# Nanobody substitutions against a bacterial methyltransferase-domain protein

The target is a bacterial methylated-DNA-[protein]-cysteine S-methyltransferase DNA binding domain-containing protein.

Target sequence: MQGKVQQTEFYRKIVAVVCSIPPGRVASYGQVAALAGFPGYARHVSRVLRAVPDGDEVPWHRVLSAEGRVRIPHAAGAQVQRQLLLQEGVAVDGRRVDLKRFGWDPFAGK

Starting nanobody, numbered sequentially along the chain: QVQLVESGGGLVQAGGSLRLSCAASGSISSIYLMGWYRQAPGKERELVAAIKIRRGTTYYADSVKGRFTISRDNAKNTVYLQMNSLKPEDTAVYYCAALRSRGFKFYWGQGTQVTVSS

Backbone model:
């Protein structure tokens, strides 16, 4: 019971953070985990994103490695992520995004 | 398991048109994106067009924008690629693809040859 409740809340908090990343901005897996209240759980973020049944509602494409790299190992999937980012005005050089330029700052404009 | 069946490829003169179809069957309820990739001899397979099945949002490679249109018929679980103003550089094997979960599980059709003669 406890493990399922924590996993359910973890899932919801991760999805909520990812859904808050605006178009044209990106966040790292570690940033998502930390903002969701689970610092150090970066690897579990990708597991959550793979489990989402409808990717249209969760902008998984805005989540990158800490180095700003597309981590999807399948070349075709990496091409999809790249094109979704380009469509939002995020420059992608090969598999890399400049996080200084496109990184999400959830506190900006305060 | 997802099966993809393409049709509609062939030989066409430059300036002509073709319409590709891709019918999906099997465990299709979790497919969120379908699209078309193409591969010319000696080149890497490249994304041509994609559509989010639920939202209908489309993407096109720059090289085909304004000439190609992707569409869907969700009742038939089929996507189409209308290819107009074809050029010799569009010559390739065209593969239908379905993405089950966020870039991690791709299913592929067998491919259909499109040849554009000058």
């Amino acid at each position: 019971m406890q493990g399922k409740v924590q996993q359910t809340e973890f899932y919801r908090k991760i999805v909520a953070v990812v859904c808050s990343i605006p178009p044209g901005r990106v966040a790292s897996y570690g940033q998502v985990a930390a903002l969701a209240g689970f610092p150090g759980y970066a690897r579990h973020v990708s597991r959550v994103l793979r489990a989402v049944p409808d990717g249209d509602e969760v902008p998984w494409h805005r989540v990158l490695s800490a180095e700003g790299r597309v981590r999807i190992p399948h070349a075709a999937g990496a091409q999809v992520q790249r094109q979704l980012l380009l469509q939002e005005g995020v420059a992608v050089d090969g598999r890399r995004v400049d996080l200084k330029r496109f990184g999400w700052d959830p506190f900006a404009g305060k | 398991q997802v099966q993809l069946v393409e049709s509609g490829g062939g030989l066409v003169q430059a300036g002509g048109s073709l319409r590709l179809s891709c019918a999906a069957s099997g465990s299709i309820s979790s497919i969120y994106l379908m699209g078309w990739y193409r591969q010319a001899p000696g080149k890497e397979r490249e994304l041509v067009a994609a559509i989010k099945i639920r939202r209908g949002t489309t993407y096109y490679a720059d090289s085909v924008k304004g000439r190609f249109t992707i569409s869907r018929d969700n009742a038939k679980n089929t996507v189409y690629l209308q290819m107009n103003s074809l050029k010799p550089e569009d010559t390739a094997v065209y593969y239908c693809a379905a993405l089950r979960s966020r870039g991690f599980k791709f299913y592929w059709g067998q491919g259909t040859q499109v040849t554009v003669s000058s």

All structures and changes in binding described here are computed predictions, not measurements.

## CDR3 and the target's R50, W60 and A76

Mutant 1 is S101->R in the binder's CDR3. The starting design cannot be placed reliably on the target, so the serine's contacts are unknown. The mutant comes out ahead in the prediction and becomes the parent, on which further substitutions are made. R101 lies against target W60, hydrogen-bonds to the backbone of target L49, and uses its own backbone to bond to target D54. Its length probably lets it reach surface that serine cannot.

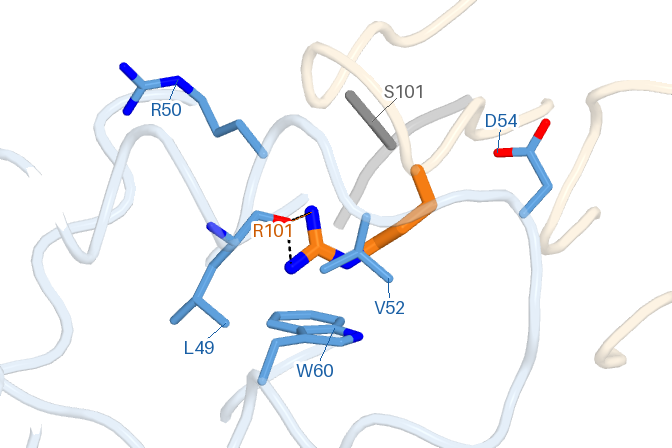
S101->R near target L49, D54 and W60, with the old side chain gray, the new one orange and target residues blue. Each close-up shows one of several predicted models, with close polar atoms joined by dashes; only those that persist from model to model count as bonds in the text.

Mutant 2, R101->Y + F106->L, replaces that arginine and a CDR3 phenylalanine resting against target H74, A76 and G77. The pair is predicted to diminish binding greatly. No dependable complex emerges, and either substitution could be responsible.

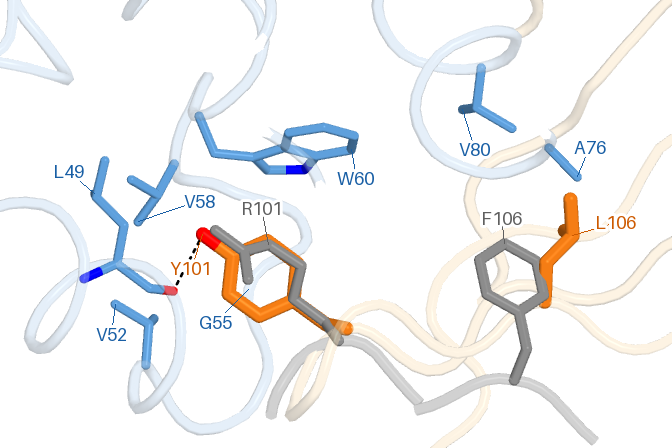
R101->Y + F106->L with target L49, W60, A76 and V80.

Mutant 3 is G103->T, at a glycine whose backbone hydrogen-bonds to the backbone of target R50. It falls far behind the parent in the prediction, with an uncertain placement. Such a close approach between main chains may need glycine's small size or its unusual backbone angles.

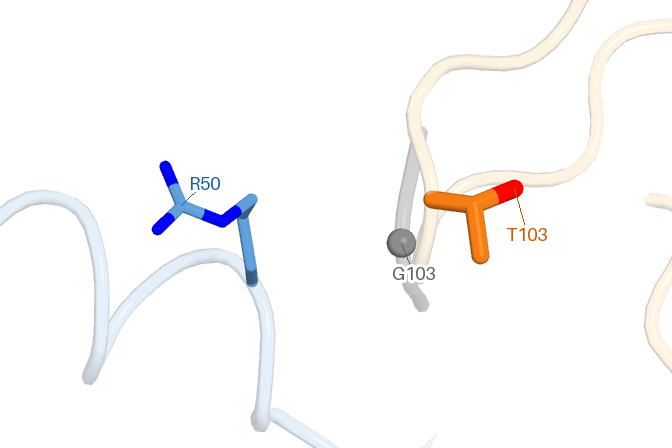
G103->T beside target R50.

## The CDRs around target V80, E57 and G77

Mutant 4 is L33->F + G103->S + F106->L. In the parent, L33 of CDR1 grazes target V80, G103 bonds to target R50, and F106 covers target H74, A76 and G77. Predicted binding drops sharply. The model settles on no clear pose, and the three effects cannot be separated.

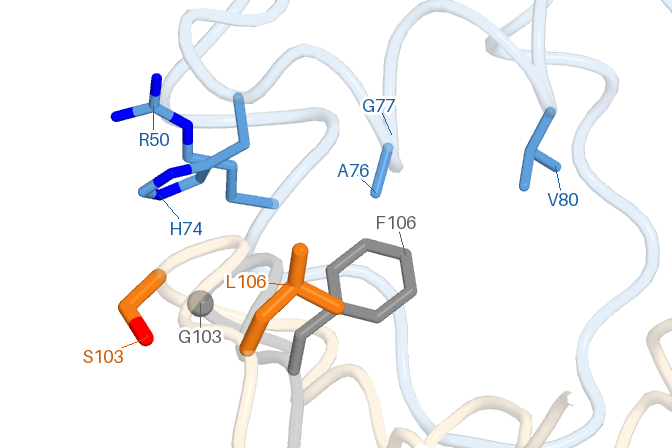
G103->S + F106->L with target R50, H74, A76 and G77.

Mutant 5, L33->V + R55->L, alters the light contact with target V80 and a CDR2 arginine that forms a salt bridge with target E57. It comes out far behind in the prediction and has no trustworthy pose. Leucine cannot keep the charge pair, but the shorter side chain at binder position 33 could equally be the cause.

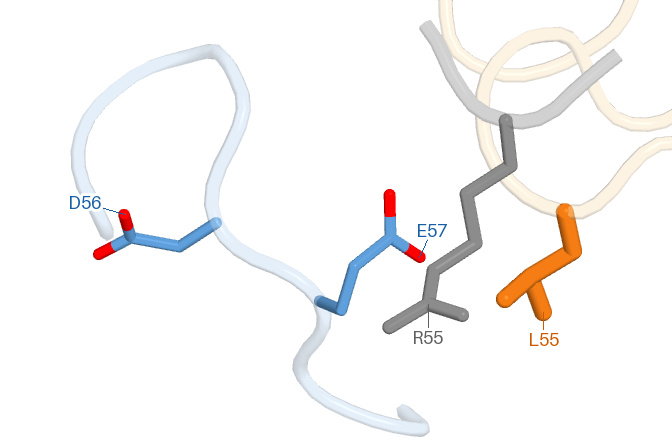
R55->L next to target D56 and E57.

Mutant 6 carries only F106->M, exchanging the ring over target H74, A76 and G77 for a flexible chain. This is predicted to diminish binding, and the new contacts are unresolved. Alanine and glycine offer a shallow surface, which a flat ring plausibly covers better than methionine does.

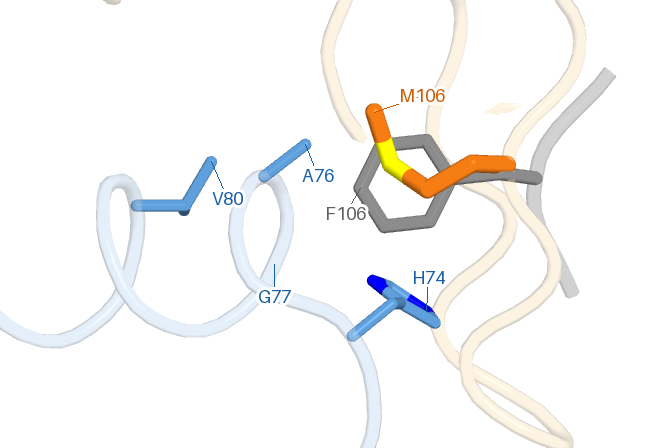
F106->M with target H74, A76, G77 and V80.

## The nonpolar surface around target W60, I72 and V80

Mutant 7 is R101->L + F104->M. The arginine contacts target L49, D54 and W60, while the phenylalanine sits against target W60, I72 and G77. Together the substitutions are predicted to boost binding greatly, and both enter the parent. L101 gives up the bond to target L49 but keeps the other contacts, and M104 touches target W60 and I72 without reaching G77. Binder R54 also settles against target G55. Leucine may be a better nonpolar partner for the tryptophan, although neither substitution is tested alone.

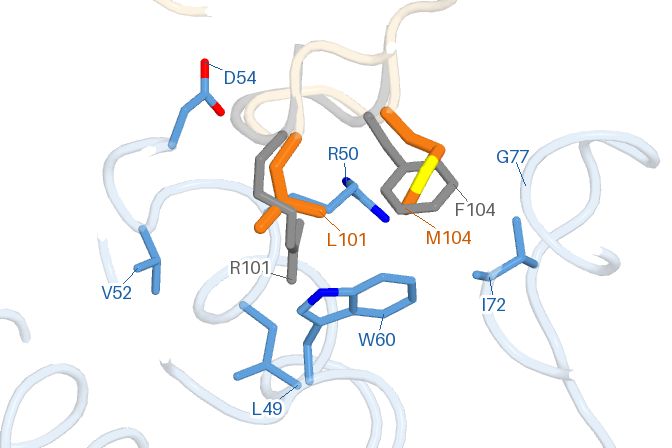
R101->L + F104->M among target L49, D54, W60, I72 and G77.

Mutant 8 tests L33->F by itself, at a leucine now resting on target V80. The prediction puts it far behind. F33 reaches both V80 and L84 of the target, but binder R54 loses target G55, binder Y59 loses target Q83, and the backbone bond from L101 to target D54 disappears. The bulkier ring seems to shift the nanobody, gaining a local contact at the expense of the wider fit.

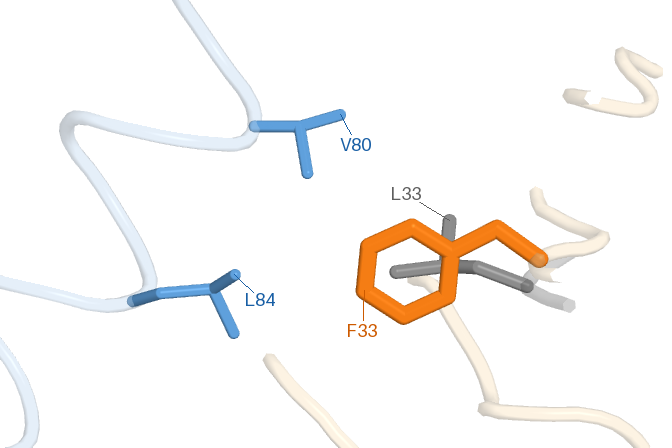
L33->F facing target V80 and L84.

Mutant 9, F106->I, returns to the ring covering target H74, A76 and G77. It is predicted to diminish binding severely and yields no reliable arrangement. Isoleucine, like methionine, is hydrophobic, so the preference here probably concerns the shape of the aromatic ring.

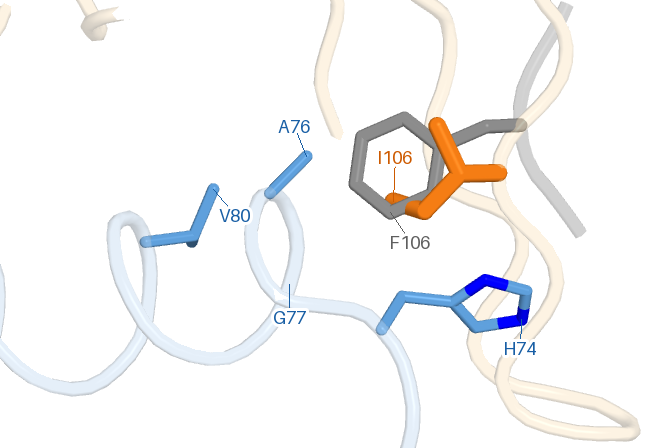
F106->I with target H74, A76, G77 and V80.

Mutant 10 is L101->S, restoring the starting residue where leucine touches target W60 and bonds through its backbone to target D54. It lands far behind in the prediction, without a settled pose. Serine could make the same backbone bond, which suggests that the side chain's contact with the tryptophan is what it lacks.

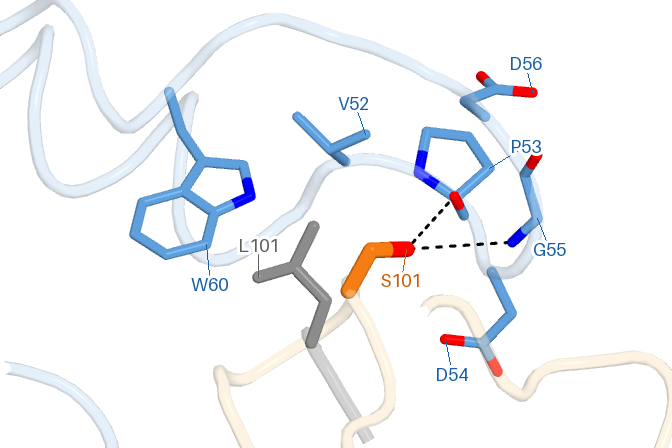
L101->S near target V52, D54 and W60.

Mutant 11, R55->Y + L101->A, changes the residues lying against target E57 and W60, respectively. A large loss of binding is predicted, and the complex is poorly defined. Alanine is plausibly too short, like serine, though the tyrosine may contribute.

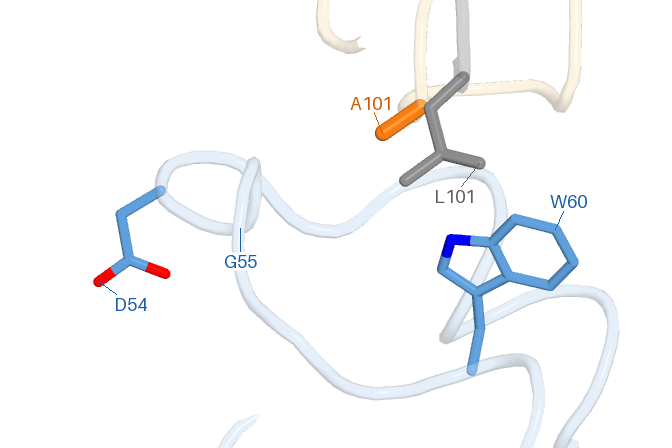
L101->A with target D54, G55 and W60.

Mutant 12 is I31->L + M104->F. Binder I31 has no persistent target contact, and M104 touches target W60 and I72. This mutant comes out ahead in the prediction and becomes the parent. L31 likewise has no steady partner, whereas the restored F104 spans target R50, W60, I72 and G77. That broader coverage is the likelier explanation, though it is not isolated. It also suggests that the gain in mutant 7 owes more to leucine than to methionine.

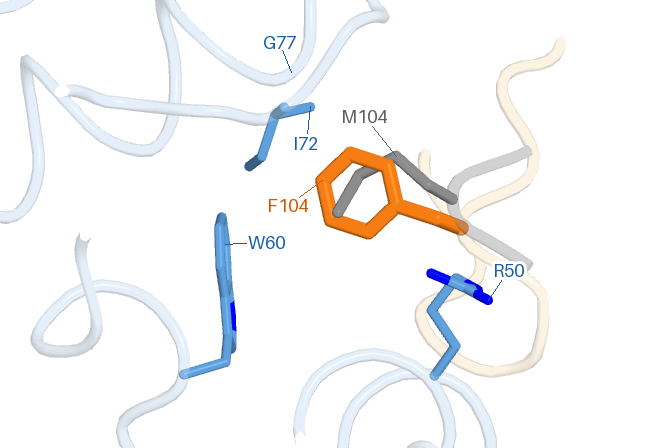
M104->F among target R50, W60, I72 and G77.

## CDR1 and CDR2 along the target's D54 loop and Q87 helix

Mutant 13 is R54->K + T58->I. Binder R54 lies along target D54 and G55 and hydrogen-bonds to the backbone of the former, while the backbone of binder T58 bonds to target Q87. The pair is predicted to diminish binding. I58 keeps its backbone bond, but K54 only brushes target D54. Arginine's broad guanidinium group probably holds this loop better than lysine's amine, although a cost from isoleucine is not excluded.

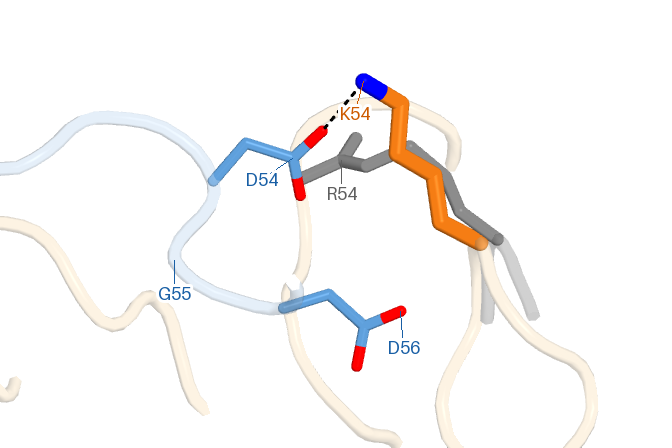
R54->K beside target D54, G55 and D56.

Mutant 14, Y59->Q + L101->H, replaces a tyrosine lying on target L84 and Q87 and the leucine at target D54 and W60. It comes out far behind in the prediction and cannot be placed with confidence. Both substitutions bring more polar groups to largely nonpolar contacts, so either may be costly.

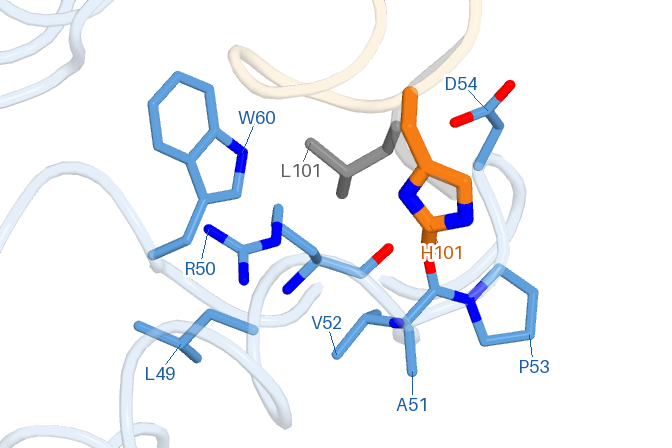
L101->H near target L49, V52, D54 and W60.

Mutant 15 is Y32->K + R55->K. The CDR1 tyrosine both leans on and hydrogen-bonds to target W60, and the arginine touches target E57. Modelled binding is greatly diminished, leaving no reliable contacts to inspect. Losing the aromatic partner for the tryptophan is the more drastic chemical change, but its share of the loss is unknown.

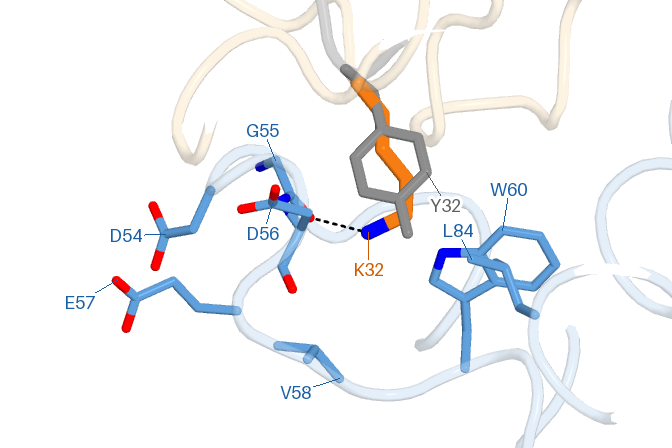
Y32->K with target D54, E57, W60 and L84.

Mutant 16 is S30->T + L33->K + R54->L. Binder S30 skims target D54, L33 meets target V80, and R54 holds target D54 and G55. The combination trails far behind in the prediction, with its pose undetermined. A charge beside the nonpolar valine and the loss of arginine's hydrogen bond are both plausible causes.

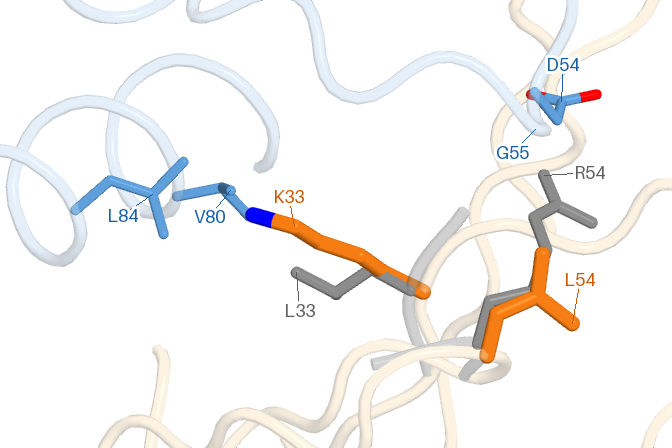
L33->K + R54->L, laid onto the parent's pose, with target D54, G55, V80 and L84.

Mutant 17 is I28->V + R55->S + K105->I. Of the old residues, only R55 has a steady partner, target E57. The set is predicted to boost binding, and all three substitutions pass into the parent. S55 makes only glancing contact with target E57, and V28 and I105 make no lasting contact. Elsewhere, binder S30 settles on target D54, binder Y32 reaches target E57, and binder R54 hydrogen-bonds to the backbone of target G55. A smaller residue at position 55 may let its neighbours approach the loop, but no single substitution can take the credit. Arginine there appears dispensable.

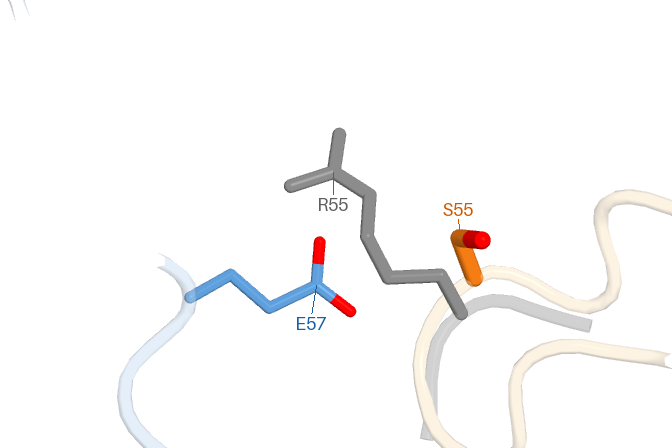
R55->S beside target E57.

Mutant 18, Y59->W, enlarges the ring lying along target Q83, L84 and Q87. It comes out behind in the prediction. W59 keeps those contacts and adds a hydrogen bond to target Q87, while binder Y32 loses target E57. The larger ring may disturb the fit elsewhere by more than the new bond repays.

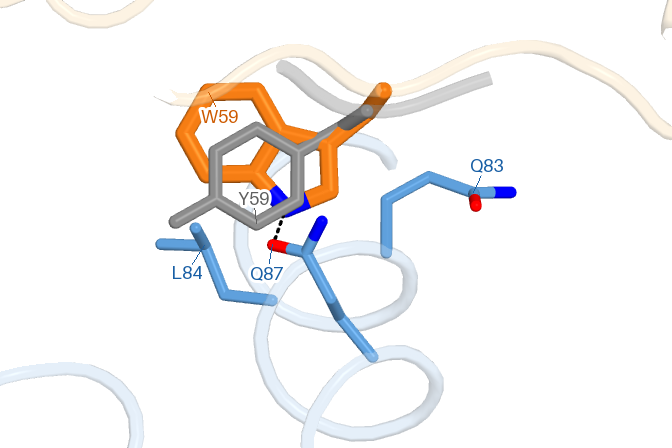
Y59->W against target Q83, L84 and Q87.

## The whole interface

The best design is mutant 17, which comes out far ahead of the start in the prediction and has a confidently modelled interface. Relative to the start, it carries I28->V + I31->L + R55->S + S101->L + K105->I.

Final sequence: QVQLVESGGGLVQAGGSLRLSCAASGSVSSLYLMGWYRQAPGKERELVAAIKIRSGTTYYADSVKGRFTISRDNAKNTVYLQMNSLKPEDTAVYYCAALRLRGFIFYWGQGTQVTVSS

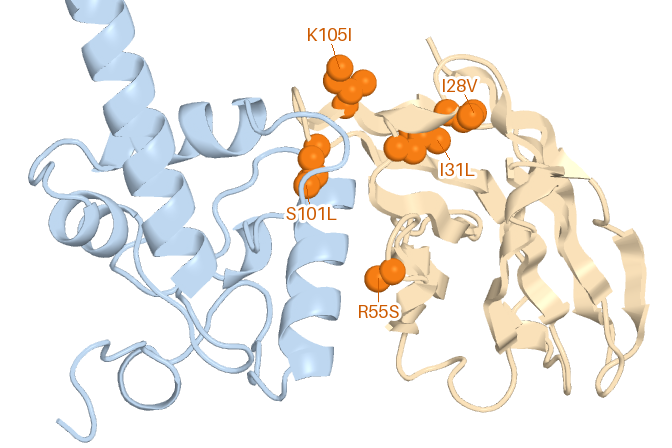
The final complex, with the target pale blue, the binder pale orange and side chains that differ from the start shown as orange spheres.

The predictions favor a binder that surrounds target W60 with substantial nonpolar side chains: leucine at 101, phenylalanine at 104, and a tyrosine at 32 that also supplies a hydrogen bond. They favor glycine at 103, against the backbone of target R50, and a flat phenylalanine at 106 over target H74, A76 and G77.

Along the target's acidic loop, the favored design uses R54 to bond to the backbone of target G55 and tolerates a small serine at 55. Along the helix, it keeps leucine at 33, tyrosine at 59 and a backbone bond from T58 to target Q87. Binder R100 forms a salt bridge with target D54, and framework residues Y37, R45, L47 and W108 meet the target helix between A76 and Q83, though no mutant tests these positions.

The predictions disfavor serine at binder position 101, threonine at 103, non-aromatic replacements at 106, and extra bulk at 33 or 59. Replacing binder Y32 or R54 also looks unfavorable, on evidence from combined substitutions only. A larger side chain that adds a contact can still lower predicted binding when contacts with the target's D54 to E57 loop are lost along with it.